# Designing a minibinder against a phage head closure protein

The starting design is a helical minibinder of 68 residues that lays helices 2 and 4 across the strands and neighboring loops of its target, a phage head closure protein from Massilia. All structures and binding outcomes here are computed predictions, not measurements.

Target sequence: MMDEKVTFQTPSAGKDSAGQVVGGWTSLDPVWADARFPTGAEVVRGGLTVATKRASFRVRARADVDTTMRLLHNGEAYDIQAVLPDSKDRRFMFVVCESAK

Starting design: SNEEEEEEVSEEEIERLLQMLFDVLGSPDIKAVDKAIQKVKKHPNRQNEFLQEILKFLEKRRAKLAAQ

Structure prediction before any mutation:
Amino acid sequence: MMDEKVTFQTPSAGKDSAGQVVGGWTSLDPVWADARFPTGAEVVRGGLTVATKRASFRVRARADVDTTMRLLHNGEAYDIQAVLPDSKDRRFMFVVCESAK
Amino acid sequence: SNEEEEEEVSEEEIERLLQMLFDVLGSPDIKAVDKAIQKVKKHPNRQNEFLQEILKFLEKRRAKLAAQ
Repeated sequence: MMDEKVTFQTPSAGKDSAGQVVGGWTSLDPVWADARFPTGAEVVRGGLTVATKRASFRVRARADVDTTMRLLHNGEAYDIQAVLPDSKDRRFMFVVCESAK
Repeated sequence: SNEEEEEEVSEEEIERLLQMLFDVLGSPDIKAVDKAIQKVKKHPNRQNEFLQEILKFLEKRRAKLAAQ
């Protein structure tokens, strides 16, 4: 179930240069996730290829993840769009992601 | 706890709601966001924290799109 490794990344605020996030992202410790991808055949829908870069990752609940951050999974970076509690088990949350484009 | 209440959301419904969010994220169309907001407001489990957080997200996104 939770057998995917993901790494949250936060803007490197400590690399401040005039209030600008420069120099990329700071990685947090990796965590386990249950990865889910919308529609398994979405890449062939009308010939579109990129519309399939959306995912949700179910992870243990934590307060330090928000929509300013990114998530790495298998070398791909995803922008975090929403963080939602898992109503069936409050120890977990869903991180709703979309690839950066 | 009480009998099975309407505030519990099944795993299948969670997946449908997540898919709805993905559809909204893939579209710049404010009408799609409004449609999603109405679905959440009419949802029998709308009091569930999961749906309340979805509603907050949708309303924030609507405001962003309207400001464009």

On binder helix 2, Ile14 and Leu18 rest against target Phe94, Leu25 meets target Gln81, and Phe22 nestles among target Pro38, Arg54, Ala55, Ser56 and Val96. Binder Glu11 and Glu15 form salt bridges with target Arg36.

On binder helix 4, Phe50 covers target Leu84 and Phe94, Ile54 meets target Leu84, and Phe57 meets target Ala82. Binder Glu49 and Glu53 lie against target Pro85, with the former also pairing with target Arg90.

Each round mutates the running best, which is replaced only when a variant is predicted to improve on it. Residues not marked as the target's belong to the binder.

## Along helices 4 and 2

Problem, round 1: What does p.Phe57Asn do on helix 4?

Solution: It is predicted to weaken binding greatly. The ring lay against target Ala82, and with asparagine the binder cannot be placed reliably. A short polar amide probably cannot cover this nonpolar spot.

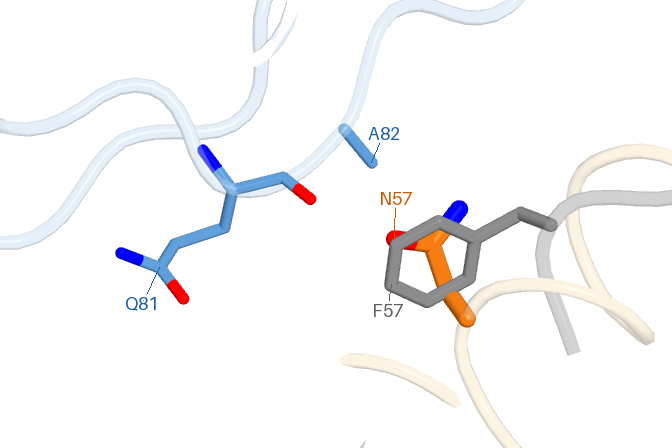
Binder p.Phe57Asn beside target Gln81 and Ala82, with the old side chain gray, the new one orange and target residues blue. Throughout, dashed lines are the polar contacts of just the one model drawn; some don't hold up in repeat predictions, and the text doesn't count them.

Problem, round 2: How does p.Gly26Ala fare on helix 2?

Solution: It is predicted to boost binding and joins the running best. Glycine grazed target Arg54, while alanine brushes target Ala41 too. The methyl group may fill a little space, and alanine generally steadies a helix better than glycine.

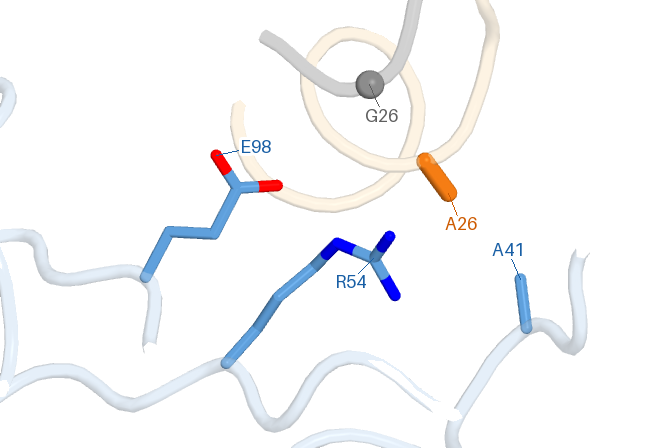
Binder p.Gly26Ala with target Ala41, Arg54 and Glu98.

## The binder's N-terminal region

Problem, round 3: What follows from the loop mutations p.Ser1Gly/p.Glu8Lys?

Solution: They are predicted to be tolerated, without gain. Position 1 has no lasting target contact either way. Glu8 loses its salt bridge to target Lys88 and lysine only skims target Ser87, suggesting that the bridge contributes little.

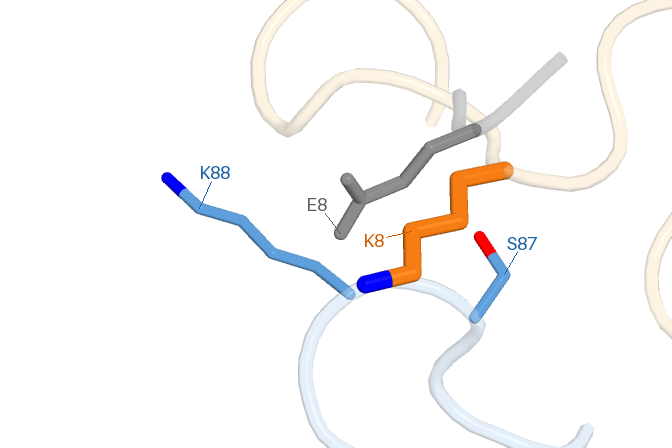
Binder p.Glu8Lys near target Ser87 and Lys88.

Problem, round 4: And p.Glu8Ile/p.Ile54Val?

Solution: Predicted binding stays about level, so neither is kept. Ile8 gives up the bridge to target Lys88 and finds no steady partner. On helix 4, valine still reaches target Leu84 despite having one carbon fewer.

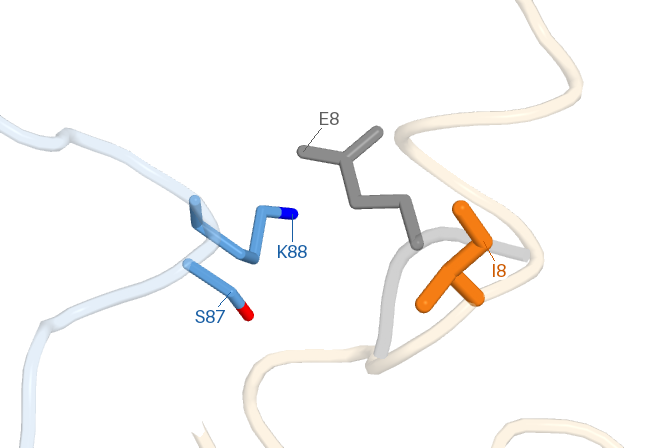
Binder p.Glu8Ile near target Ser87 and Lys88.

## The helical face over the target's strands

Problem, round 5: What happens when p.Leu21Ala/p.Glu49Arg alters helices 2 and 4 together?

Solution: The pair is predicted to be highly damaging, leaving no dependable binding arrangement. Leu21 lightly touched target Leu84 and Val96, and Glu49 paired with target Arg90. Lost nonpolar bulk or repulsion between arginines could each be responsible.

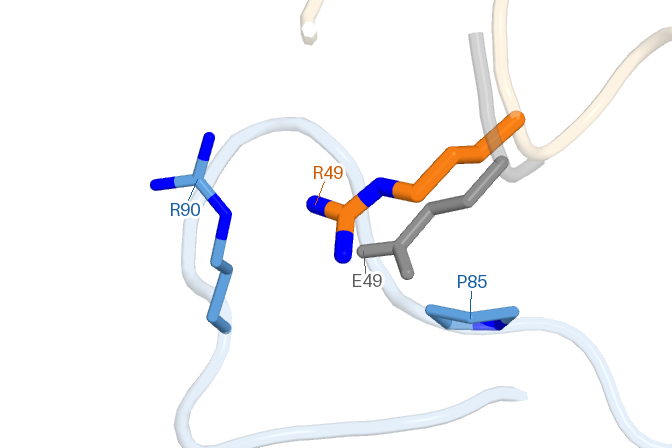
Binder p.Glu49Arg with target Pro85 and Arg90.

Problem, round 6: How about p.Ala26Glu/p.Glu49Trp?

Solution: This variant is predicted to bind far more weakly, and its placement is uncertain. Glutamate adds length and charge where alanine brushed target Ala41 and Arg54, while bulky tryptophan cannot keep the salt bridge to target Arg90. Their effects cannot be separated.

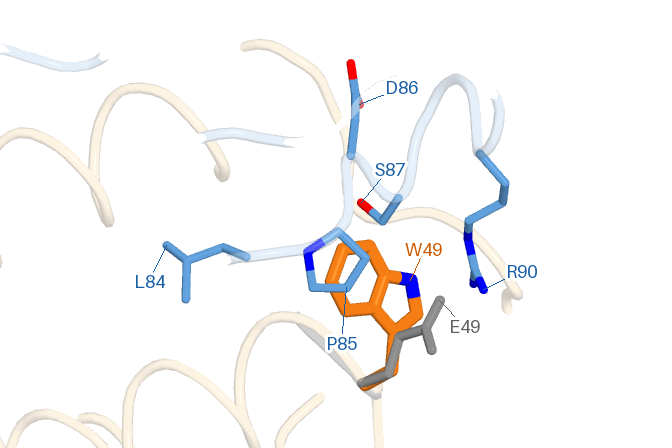
Binder p.Glu49Trp, overlaid on the earlier design's pose, with target Leu84, Pro85, Asp86, Ser87 and Arg90.

Problem, round 7: What comes of p.Glu8Met/p.Ala26Ile?

Solution: It is predicted to diminish binding sharply, and no trustworthy complex emerges. Since Glu8's bridge to target Lys88 was dispensable before, suspicion falls on Ile26, whose branched side chain may crowd target Ala41 and Arg54.

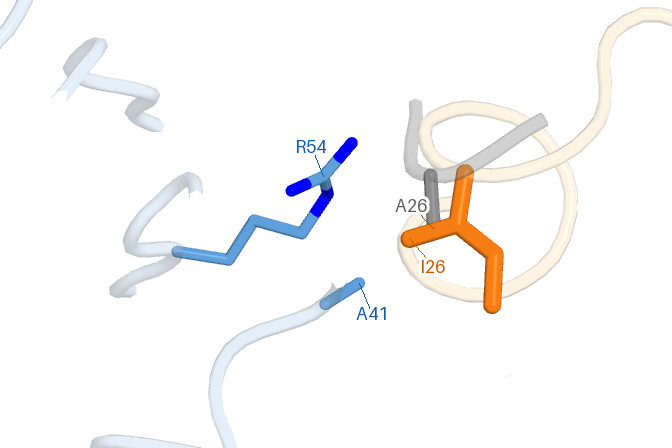
Binder p.Ala26Ile beside target Ala41 and Arg54.

Problem, round 8: How does helix 2 take p.Leu18Asn/p.Leu25Glu?

Solution: The mutations are predicted to weaken binding severely, with no settled docking. The leucines lay against target Phe94 and Gln81, respectively. Polar replacements are probably costly to bury, because they must shed bound water.

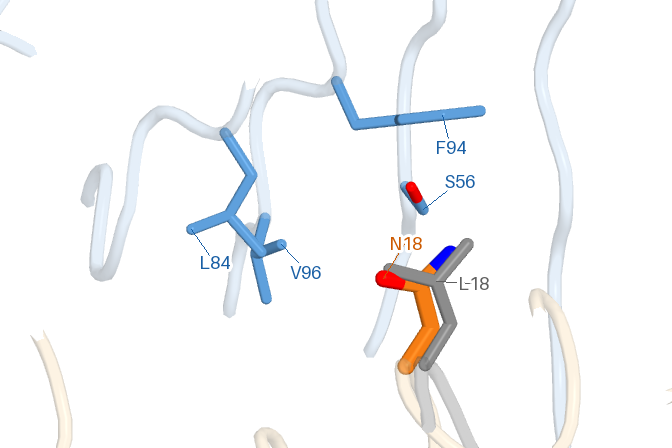
Binder p.Leu18Asn with target Ser56, Leu84, Phe94 and Val96.

Problem, round 9: What is the effect of p.Glu15Arg/p.Phe50Val?

Solution: It is predicted to be very damaging, and the binder's position becomes unclear. Arginine puts a like charge where Glu15 paired with target Arg36, and valine removes the ring spanning target Leu84 and Phe94. Either might suffice.

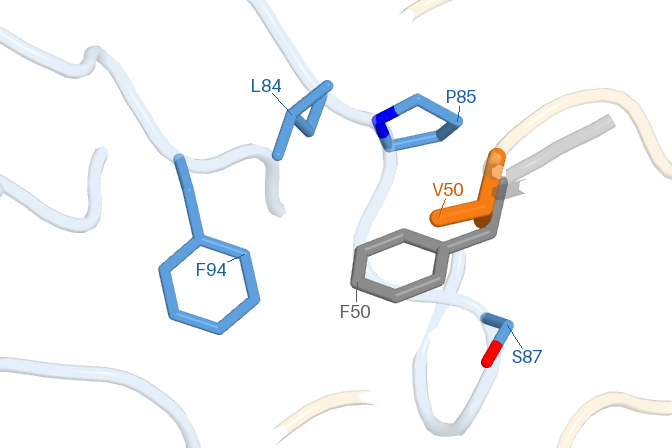
Binder p.Phe50Val with target Leu84, Pro85, Ser87 and Phe94.

Problem, round 10: What about the helix 2 neighbors p.Leu21Tyr/p.Phe22Met?

Solution: The design is predicted to bind much more weakly. Tyr21 trades leucine's light touches for firmer contact with target Ala82 and Val96. Met22 keeps the ring's partners and adds a backbone hydrogen bond to target Arg54, which also gains a salt bridge from binder Asp23. These contacts do not explain the loss.

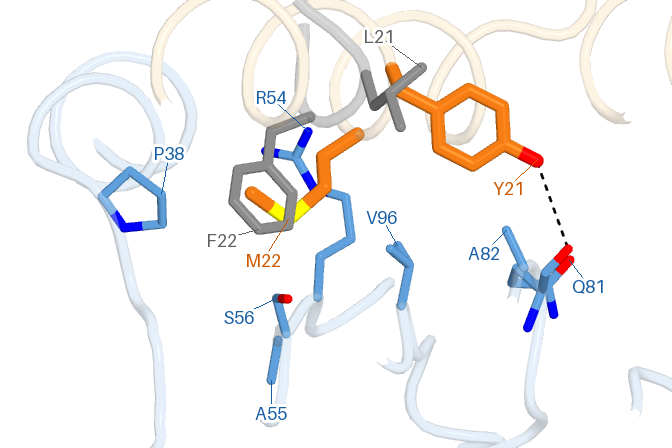
Binder p.Leu21Tyr/p.Phe22Met among target Pro38, Arg54, Ala55, Ser56, Gln81, Ala82 and Val96.

Problem, round 11: Where does p.Leu25Pro/p.Glu53Leu lead?

Solution: It is predicted to diminish binding greatly, leaving no credible fit. Leu25 met target Gln81, and Glu53 met target Pro85. Proline lacks a backbone amide hydrogen and may disrupt helix 2, although Leu53 could contribute.

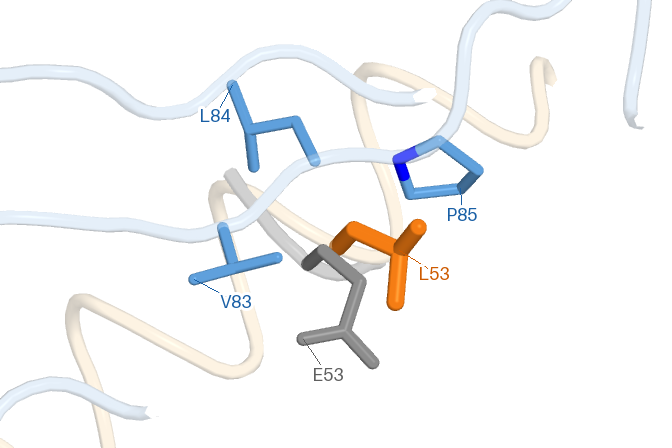
Binder p.Glu53Leu beside target Val83, Leu84 and Pro85.

Problem, round 12: How does p.Glu11Val/p.Leu25Phe on helix 2 compare?

Solution: It is predicted to weaken binding substantially. Val11 leans on target Lys88, as Glu11 does in the running best. Phe25 reaches target Ala82 as well as Gln81, while binder Phe57 shifts from target Gln81 toward target Val83 and Leu84. The new ring may be displacing its neighbor.

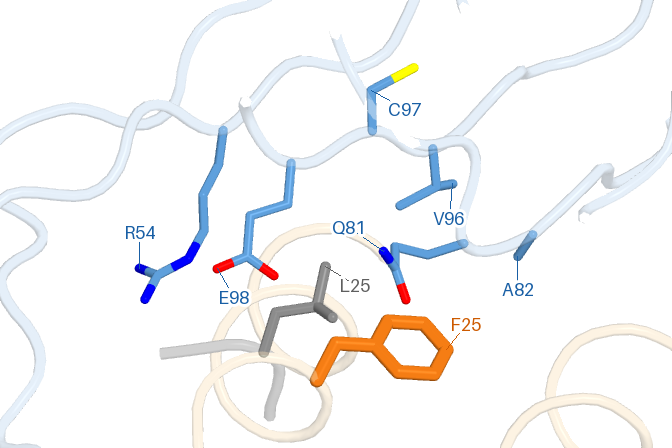
Binder p.Leu25Phe with target Arg54, Gln81, Ala82, Val96, Cys97 and Glu98.

## Helix 4 and the target's loops

Problem, round 13: What results from p.Glu7Leu/p.Glu49Pro?

Solution: The pair is predicted to strengthen binding, and both are carried forward. Position 7, on helix 1, has no steady target partner before or after. Pro49 stays against target Arg90 but loses the salt bridge and the contact with target Pro85, while binder Val9 gains a backbone hydrogen bond to target Ser87. Proline may steady the start of helix 4, though neither mutation is tested alone.

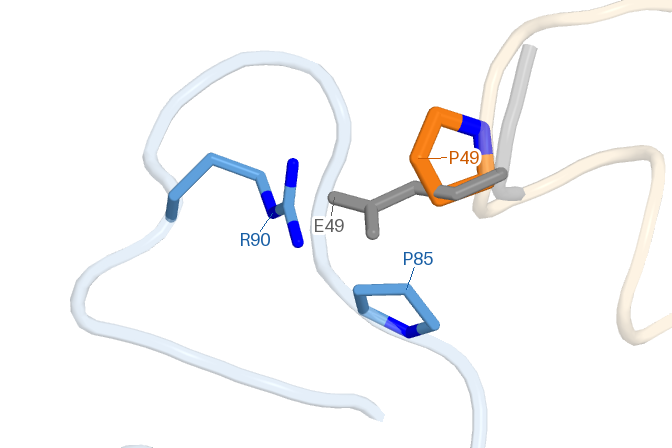
Binder p.Glu49Pro with target Pro85 and Arg90.

Problem, round 14: What does p.Asn48Ser/p.Ile54Val bring?

Solution: It is predicted to be advantageous and becomes the running best. Loop position 48 still grazes target Ser87, and position 54 still meets target Leu84. The backbone hydrogen bond to target Ser87 passes from binder Val9 to Phe50, while Pro49 reaches target Pro85 and Leu18 reaches target Ser56. This suggests a subtle reseating that cannot be credited to either mutation alone.

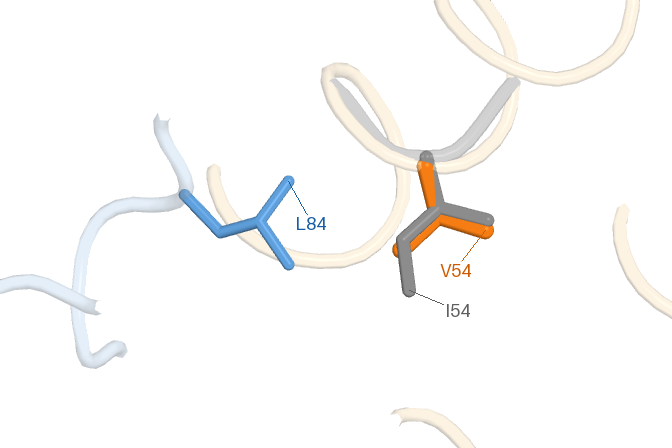
Binder p.Ile54Val beside target Leu84.

Problem, round 15: How does this design respond to p.Glu8Lys/p.Lys41Arg?

Solution: The mutations are predicted to be neutral and are not kept. Position 8 still skims target Ser87, and position 41, on helix 3, remains without steady contact. Binder Glu11 gains a salt bridge to target Lys88, with no evident benefit.

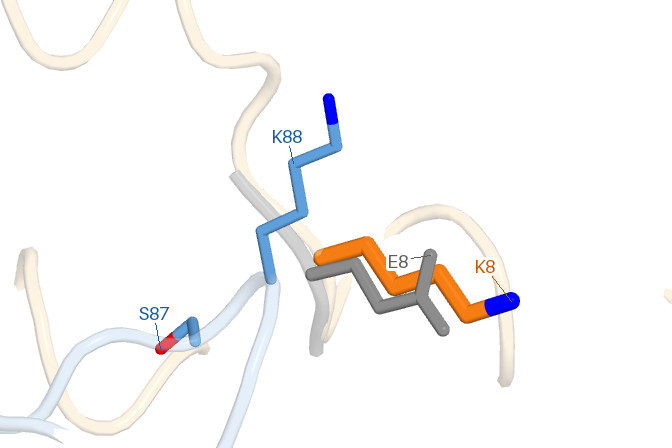
Binder p.Glu8Lys alongside target Ser87 and Lys88.

Problem, round 16: What do two histidines, p.Glu8His/p.Gln19His, do?

Solution: They are predicted to diminish binding. Position 8 merely moves its faint touch from target Ser87 to Lys88. On helix 2, Gln19 rested on target Pro38 and hydrogen bonded to the backbone of target Thr39. His19 does neither, making it the likelier cause.

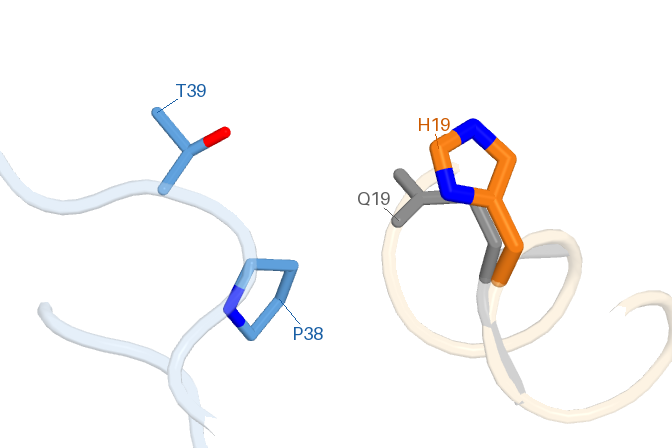
Binder p.Gln19His near target Pro38 and Thr39.

Problem, round 17: What happens with p.Pro49Tyr alone?

Solution: The variant is predicted to bind far more weakly. Proline sat against target Pro85, which tyrosine hardly reaches, and binder Phe50 loses its hydrogen bond to target Ser87. A bulky residue may unseat this end of the helix, consistent with the earlier arginine and tryptophan variants.

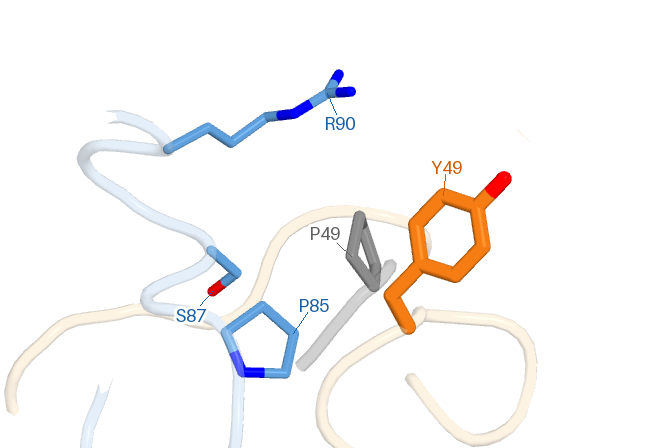
Binder p.Pro49Tyr with target Pro85, Ser87 and Arg90.

Problem, round 18: How does helix 4 take p.Phe50Tyr/p.Val54Phe?

Solution: The pair is predicted to be severely damaging, with no reliable placement. Both original residues contacted target Leu84, and Phe50 also covered target Phe94. An added hydroxyl and another ring may overfill this nonpolar patch.

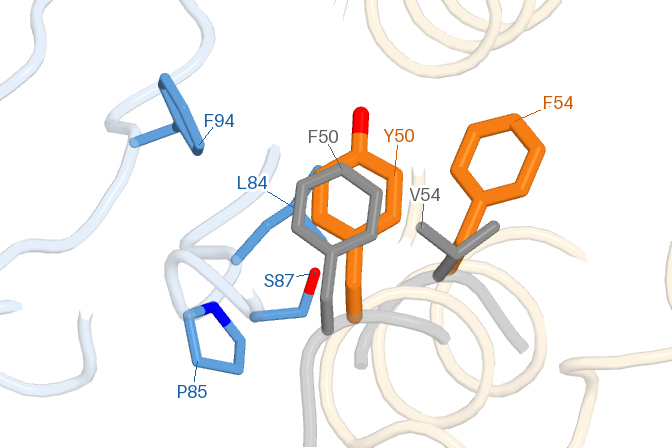
Binder p.Phe50Tyr/p.Val54Phe among target Leu84, Pro85, Ser87 and Phe94.

## The whole interface

The overall best is the round 14 design, carrying p.Glu7Leu/p.Gly26Ala/p.Asn48Ser/p.Glu49Pro/p.Ile54Val. It is predicted to bind far more tightly than the start, with a confidently modelled interface.

Final design: SNEEEELEVSEEEIERLLQMLFDVLASPDIKAVDKAIQKVKKHPNRQSPFLQEVLKFLEKRRAKLAAQ

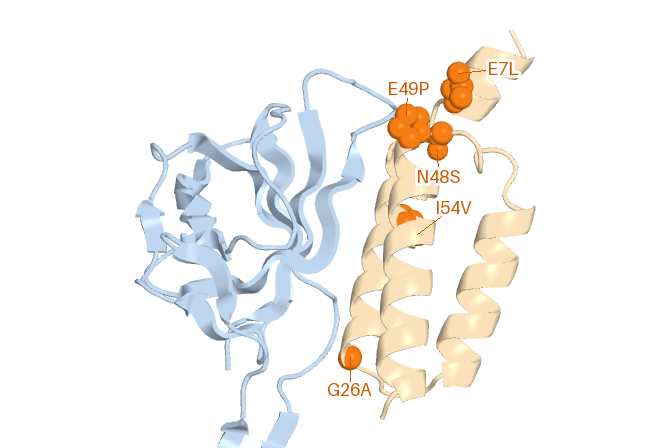
The final complex, with the target pale blue, the binder pale orange and side chains that differ from the start as orange spheres.

The predictions favor a closely fitted nonpolar face: binder Ile14, Leu18 and Phe50 around target Phe94, valine or isoleucine at 54 against target Leu84, Phe22 between target Pro38 and the strand bearing target Arg54, and Leu25 and Phe57 near target Gln81. At the rim, they favor Glu15 paired with target Arg36, Gln19 bonded to the backbone of target Thr39, Glu53 against target Pro85, a small alanine at 26 and proline at 49. Many of these preferences are inferred from paired mutations.

Loop position 8 appears permissive. The predictions disfavor polar replacements on the nonpolar face, proline at 25, and extra bulk at 25, 26, 49 or the 50 and 54 pair.